# Design review: a nanobody against an HD domain-containing protein

The target is an HD domain-containing protein from a marine sediment metagenome.

Target sequence: MKKNVKELENLIKKVKEYNPNVDHQIITKAFNLAREKHDGQLRESGDPFISHPLGVANIVADLKLDTTSIVCSILHDIIEDTDISLSYVEKEFGKIAAIIVDGLTKINKISFETVEEEQAENLRKMMIAMSEDIRIILIKLSDRLHNMRTLSALSLERQKIKAKETIDIFIPLAHRLGISQVQRELEEKSRKMLLR

Starting nanobody, numbered sequentially: QVQLVESGGGLVQSGDSLRLSCTASGRTFSIDTMGWYRQAPGKRRELVADITTGGRTNYADSVKGRFTISRDNTKDTVYLQMNSLKPEDTAVYYCNAANRHNGLAYWGKGTQVTVSS

Folding the sequences together gives this model.
């Protein structure tokens, strides 16, 4: 796992550029837990799954978000995809991190592969889930961007479904939040996929 | 948190049919796409067919018209009907499922399909 350790070091260096006082030990703790618990898991590409939480954390760092956001981005799938409980996250990373990870897990239960008439209800459910902390939706947008960057491993039909979800749900949210960098890249990748 | 169990492989003659099945268990609500990959000795694993929860299908060019994928969402089970089998279809066939949100891949242990001439 030497490649992933170097990727963590690069992440911490990036965070230190805008947050010189970053608690790099809590970030390392989150990474070690995620690496251990996602061990043996693979993405559709065949890459080790840990590359996804690291990819999301790098996008979160590009947005210059706080240490809690970095930690939660590393842990964002840990409850869904491993045996870790929410109470364990609260014990090891604090109540705020647990609230954020819980909110991300709740958003993941909302189906976005729905007909047009259900889209308003799904948006409402997402707004409710993120009401606990704004960092929930910021991390979710970063998660969506990483997924759009790594679409090529999916079948063409699946790529089109993801692109449509991004256009209908996530781009409007990025626009409302004023996150122009994320919005523009989501638009570019979605347009490219749907023109195919 | 998702386990995939394949069945239906075996040894058959050229021109025969086989039907593979794969059942998912565990946290199956997170599953989006299910399908089949195959790997012949010395070759890379390649997609054979997949199917979304909504029933949209995708096939490798080499199997179009011969193989049919279907899915029973109430049983979290995917089926691959393989007709007009050829020796080049010989491979280990792996069931695959994808997490709907993050691309986490789940894989079965594989089932051997051998097509003799």
């Amino acid at each position: 796992m030497k490649k992933n350790v170097k990727e963590l070091e690069n992440l911490i260096k990036k965070v230190k550029e805008y947050n010189p006082n970053v608690d790099h030990q809590i970030i390392t703790k989150a990474f070690n837990l995620a690496r251990e618990k996602h061990d043996g898991q693979l993405r559709e590409s065949g890459d080790p799954f840990i590359s996804h939480p690291l990819g999301v954390a790098n996008i979160v760092a590009d947005l210059k978000l706080d240490t809690t956001s970095i930690v939660c981005s590393i842990l964002h799938d840990i409850i869904e995809d491993t045996d870790i409980s929410l109470s364990y996250v609260e014990k090891e990373f604090g109540k705020i991190a647990a609230i954020i990870v819980d909110g991300l897990t709740k958003i993941n239960k909302i189906s976005f592969e729905t007909v047009e008439e259900e889209q308003a209800e799904n948006l409402r459910k997402m707004m409710i889930a993120m009401s606990e902390d704004i960092r929930i939706i910021l991390i979710k947008l970063s998660d969506r961007l990483h997924n759009m960057r790594t679409l090529s491993a999916l079948s063409l039909e699946r790529q089109k479904i993801k692109a449509k979800e991004t256009i209908d749900i996530f781009i409007p949210l990025a626009h409302r939040l004023g996150i122009s960098q994320v919005q523009r890249e989501l638009e570019e990748k979605s347009r490219k996929m749907l023109l195919r | 948190q998702v386990q995939l169990v394949e069945s239906g492989g075996g040894l058959v003659q050229s021109g025969d049919s086989l039907r593979l099945s794969c059942t998912a268990s565990g946290r199956t609500f997170s599953i989006d796409t299910m399908g089949w990959y195959r790997q012949a000795p010395g070759k890379r694993r390649e997609l054979v067919a997949d199917i979304t929860t909504g029933g949209r299908t995708n096939y490798a060019d080499s199997v179009k018209g011969r193989f049919t994928i279907s899915r029973d969402n109430t049983k979290d089970t995917v089926y691959l009907q393989m007709n007009s089998l050829k020796p080049e279809d010989t491979a280990v066939y792996y069931c695959n499922a994808a997490n709907r949100h993050n691309g986490l891949a789940y894989w079965g242990k594989g089932t051997q399909v051998t097509v003799s001439s």

All structures, and all gains, losses and neutral effects, are computed rather than measured.

## 1. Ser30→Arg + Thr33→Tyr + Ala98→Asn

Together, these mutations are predicted to be neutral. In CDR1, Arg30 hydrogen-bonds to the backbone of target Asn108 and Lys109, and Tyr33 rests against target Arg158. In CDR3, Asn98 hydrogen-bonds to target Glu44, where alanine only packs. The added contacts bring no net predicted gain, so the starting design stays.

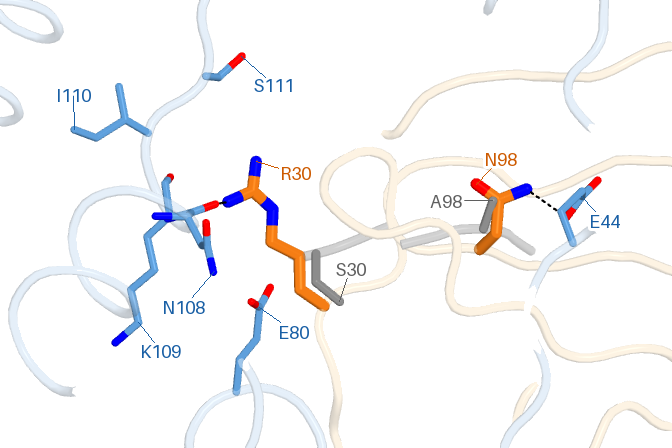
Ser30→Arg and Ala98→Asn, with old side chains gray, new ones orange, and target residues including Glu44, Asn108 and Lys109 blue. These views use one predicted model apiece and draw its polar contacts as dashes; the text counts only contacts that most of the models share.

## 2. Asp50→Ser + Thr52→Val + Gly103→Arg

Predicted binding is reduced, and the mutant is dropped. Beforehand, CDR2 residues 50 and 52 only graze the target, while CDR3 Gly103 pairs its backbone with that of target Glu44. The mutant has no reliable pose, so contacts cannot explain the loss.

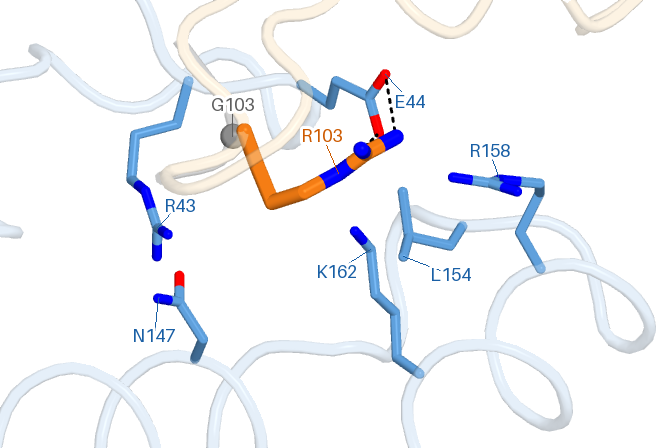
Gly103→Arg with target Arg43, Glu44, Arg158 and Lys162.

## 3. Asp32→Pro + Asp50→Ala + Tyr106→Ile

This mutant is expected to be a much weaker binder and is set aside. CDR1 Asp32 originally sits near the like charge of target Glu113, while binder Asp50 and Tyr106 make marginal contact. Proline removes that charge but may distort the loop; with no dependable pose, the cause stays open.

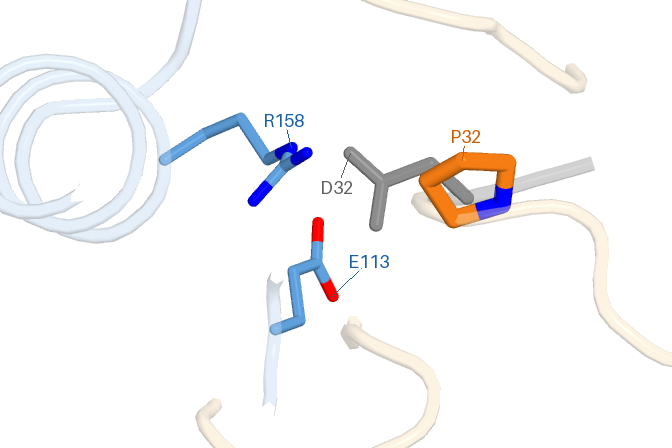
Asp32→Pro, laid onto the earlier design's pose, with target Glu113 and Arg158.

## 4. Gly103→Phe

This CDR3 mutation is predicted to be beneficial and gives the best design so far. Phe103 keeps glycine's backbone hydrogen bond to target Glu44 and adds packing against target Arg43, Glu44, Asn147, Leu151 and Leu154. The ring probably fills a partly hydrophobic pocket that glycine leaves empty.

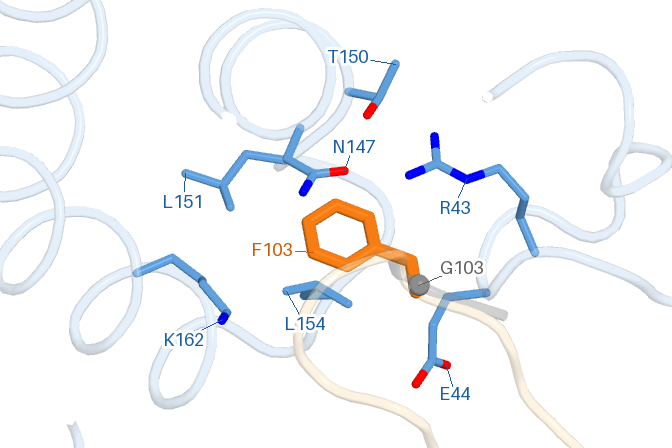
Gly103→Phe with target Arg43, Glu44, Asn147, Leu151 and Leu154.

## 5. Arg100→Trp

Predicted binding is essentially unchanged from the Phe103 design, and Arg100 stays. Both CDR3 residues hydrogen-bond through their backbone to target Lys162. Tryptophan also lies against target Arg158, Ile161 and Lys162, but here the extra packing does not translate into a predicted benefit.

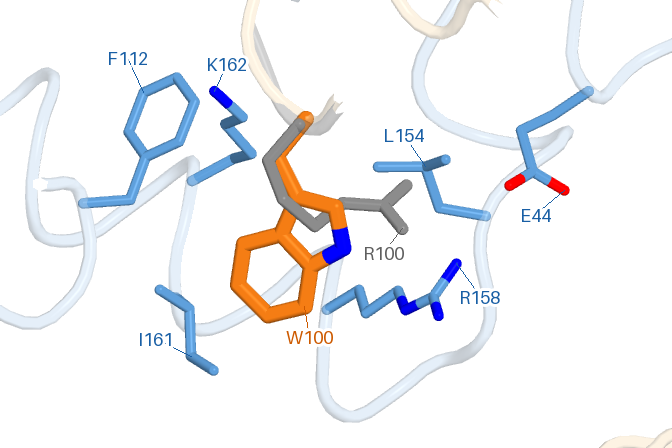
Arg100→Trp with target Arg158, Ile161 and Lys162.

## 6. Asn96→Gly

The predicted effect is neutral, and Asn96 is retained. This CDR3 residue only brushes target Glu44, and glycine makes no steady contact. Binder Ser30 also loses its packing against target Glu80, suggesting that neither contact matters much in this design.

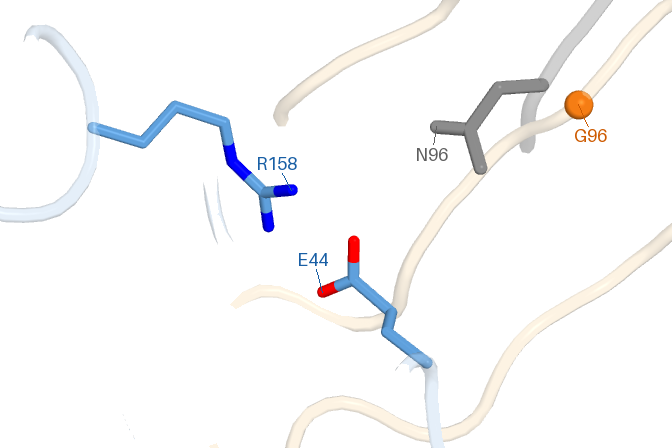
Asn96→Gly with target Glu44 and Arg158.

## 7. Asn102→Tyr + Phe103→Ile

This CDR3 pair is predicted to be strongly deleterious and is discarded. In the best design so far, Asn102 fits against target Phe49 and hydrogen-bonds to target Asp77 and Asp81. Tyrosine may be too bulky there, and isoleucine may fill the neighbouring pocket poorly, but the mutant cannot be placed reliably enough to tell.

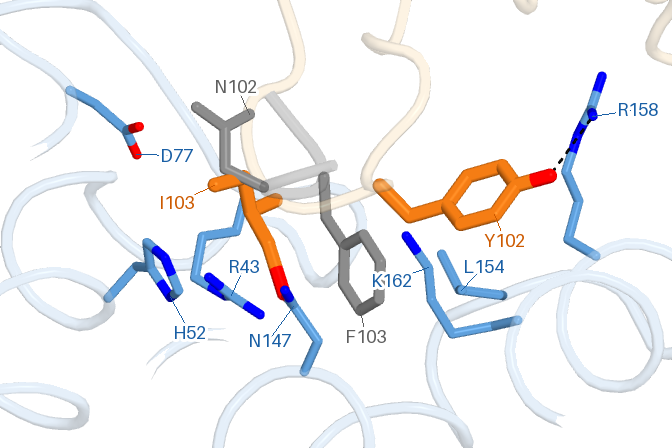
Asn102→Tyr and Phe103→Ile with target Arg43, His52, Asp77 and Leu154.

## 8. Asn102→Thr + Phe103→Ile + Leu104→Phe

Predicted binding falls sharply, so none of these mutations is kept. Besides Asn102 and Phe103, the mutant replaces CDR3 Leu104, which nestles against target Gln41, Phe49 and Asp81. No trustworthy pose emerges, and the loss cannot be assigned to one position.

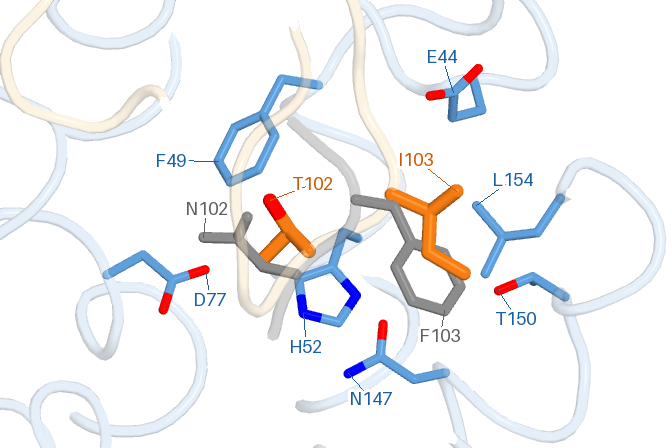
Asn102→Thr and Phe103→Ile with target Phe49, Asp77, Asn147 and Leu154.

## 9. Asn58→Ile + Asn99→Arg

The double mutant is expected to be a stronger binder, and both mutations join Phe103. In CDR2, Ile58 turns a glancing contact with target Glu157 into packing along Glu157, Arg158 and Ile161. In CDR3, Arg99 replaces hydrogen bonds to target Glu80 and Asp81 with salt bridges, a natural match for this acidic patch. Binder Arg100 also gains a salt bridge to target Glu113. Either mutation, or both, could account for the gain.

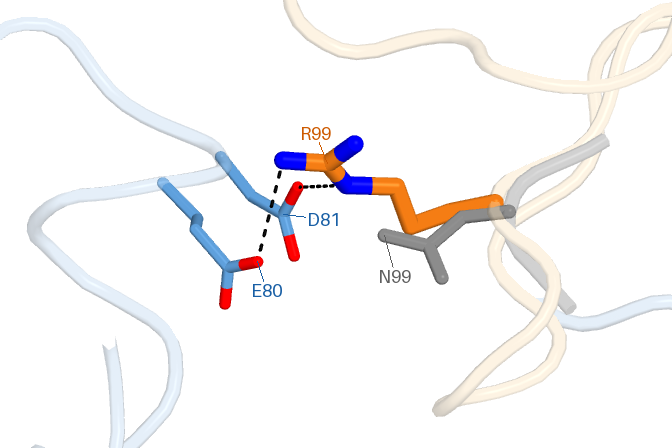
Asn99→Arg with target Glu80 and Asp81.

## 10. Arg56→His

This CDR2 mutation leaves predicted binding about the same and is not adopted here. Arginine skims target Glu113, Thr114 and Val115, and histidine only Glu113, consistent with a peripheral position. Binder Ile58 loses contact with target Arg158 at no evident cost.

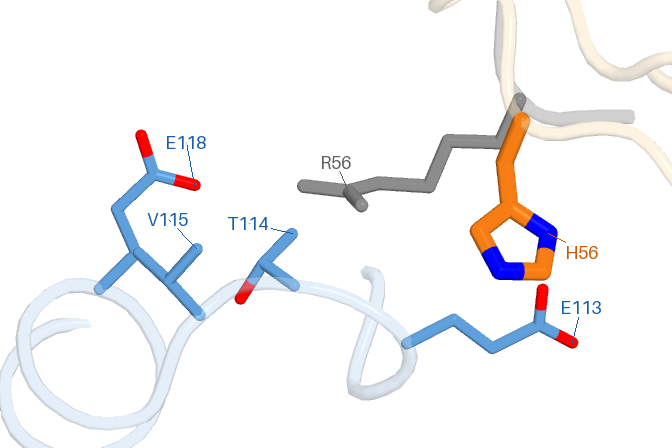
Arg56→His with target Glu113, Thr114 and Val115.

## 11. Asn96→Asp + Phe103→Val + Leu104→Phe

A much weaker binder is predicted, and the best design so far stands. With no credible pose, explanations are tentative. Binder Asp96 could repel target Glu44, Val103 could underfill the ring's pocket, and Phe104 could crowd leucine's site beside target Phe49.

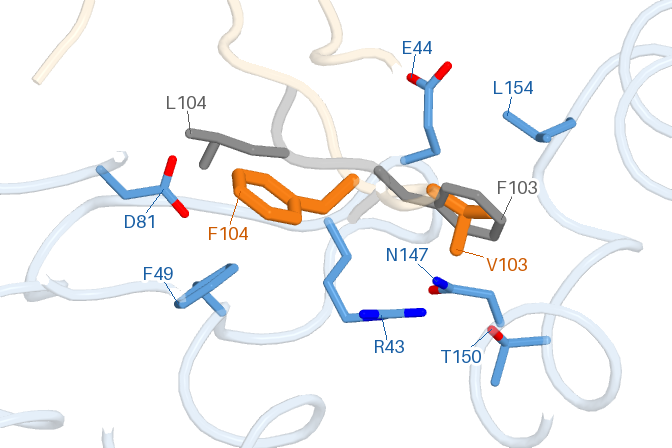
Phe103→Val and Leu104→Phe with target Arg43, Phe49, Asp81 and Leu154.

## 12. Phe29→Tyr + Arg100→Gly + Phe103→Leu

The combination is predicted to be deleterious and is not kept. CDR1 Tyr29 gains packing against target Glu80 and Lys109, but Gly100 gives up the salt bridge to target Glu113. Leu103 still touches target Arg43 but no longer reaches Asn147, Leu151 or Leu154. Both CDR3 positions keep their backbone hydrogen bonds, which points to lost side-chain contacts as the likely cost.

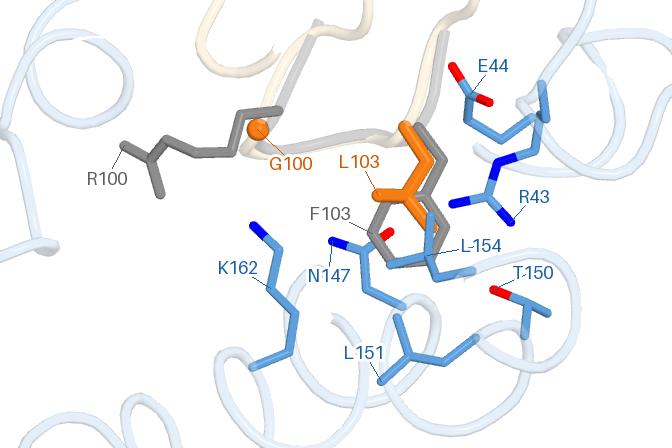
Arg100→Gly and Phe103→Leu with target Arg43, Asn147, Leu151, Leu154 and Lys162.

## 13. Ser30→Gly + Arg99→Ser + Asn102→Thr

Predicted binding is greatly reduced, and the mutant is rejected. Ser99 loses the salt bridges to target Glu80 and Asp81, while Thr102 keeps the hydrogen bond to target Asp81 but not the one to Asp77. New CDR1 contacts, including a backbone hydrogen bond between Gly30 and target Glu80, do not compensate. A poorer match to the acidic patch is a plausible cause.

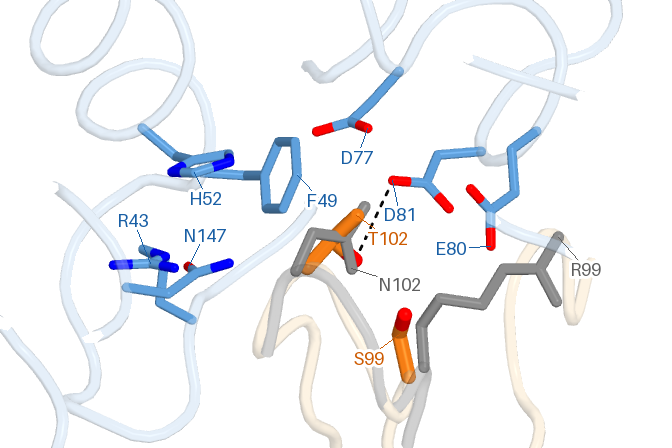
Arg99→Ser and Asn102→Thr with target Asp77, Glu80 and Asp81.

## 14. Arg56→His + Ala98→Leu + Arg100→Trp

Predicted binding is improved, and all three mutations are carried forward. Where alanine hardly reaches target Glu44, Leu98 packs against it and against target Leu154 and Arg158. Trp100 trades the salt bridge to target Glu113 for packing along target Arg158, Ile161, Lys162 and Glu165, plus a hydrogen bond to Glu165. His56 stays peripheral, while binder Thr52 and Gly54 now hydrogen-bond to target Glu113.

His56 and Trp100 are each predicted to be neutral alone, the latter in an earlier design. Leu98, or its pairing with Trp100, may therefore matter, but no mutant isolates it.

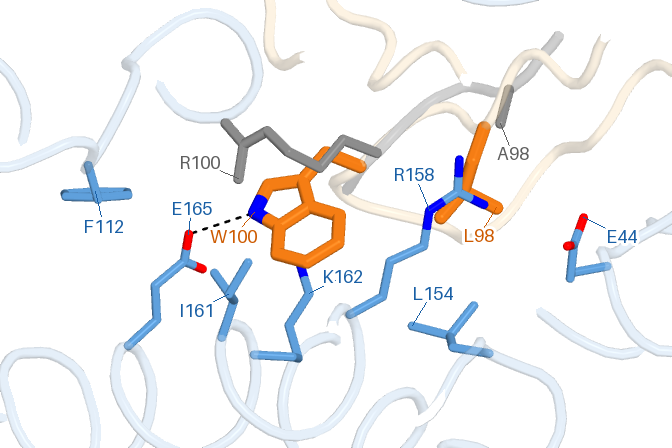
Ala98→Leu and Arg100→Trp with target Glu44, Leu154, Arg158, Ile161 and Glu165.

## 15. Gly55→Asn + Asn102→His

This mutant is expected to be a weaker binder, so neither mutation is retained. CDR2 position 55 loses its faint contact with target Glu113. His102 adds packing against target His52 and still hydrogen-bonds to target Asp81, but no longer to Asp77. Thr102 lacks the same bond, suggesting that it matters, although neither is tested alone.

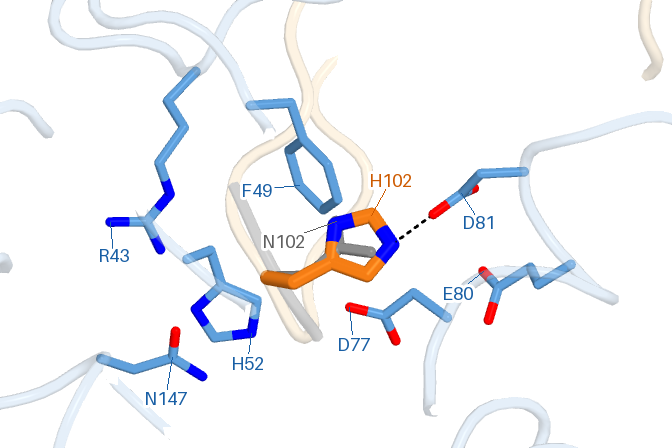
Asn102→His with target Phe49, His52, Asp77 and Asp81.

## The final design and what the target wants

The overall best is mutant 14, which carries Arg56→His + Asn58→Ile + Ala98→Leu + Asn99→Arg + Arg100→Trp + Gly103→Phe. Its predicted binding is greatly improved over the start, and its interface is modelled with confidence.

Final sequence: QVQLVESGGGLVQSGDSLRLSCTASGRTFSIDTMGWYRQAPGKRRELVADITTGGHTIYADSVKGRFTISRDNTKDTVYLQMNSLKPEDTAVYYCNALRWHNFLAYWGKGTQVTVSS

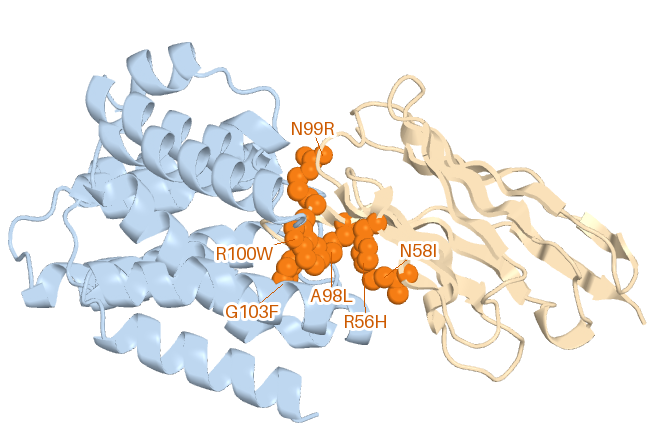
The whole final complex, with the target pale blue, the binder pale orange and side chains that differ from the start as orange spheres.

The predictions favor an interface carried by CDR3 residues 98 to 105, with backbone hydrogen bonds to the target's Leu42–Glu44 loop. The clearest preference is phenylalanine at binder position 103, reaching target Leu151 and Leu154, since this is the only gain from a single mutation. Facing target Asp77, Glu80 and Asp81, they favor a positive side chain at 99 and a compact amide at 102 that bonds to both aspartates, with leucine retained at 104. Along the target's Leu154–Glu165 stretch, they favor hydrophobic side chains at 58 and 98 and tryptophan at 100. These further preferences rest on combined mutations.

The predictions argue against replacing binder Asn102, putting aliphatic residues or arginine at 103, or enlarging Leu104 to phenylalanine, as every mutant with such a change fares worse. Extra contacts alone, particularly from CDR1, do not ensure better predicted binding.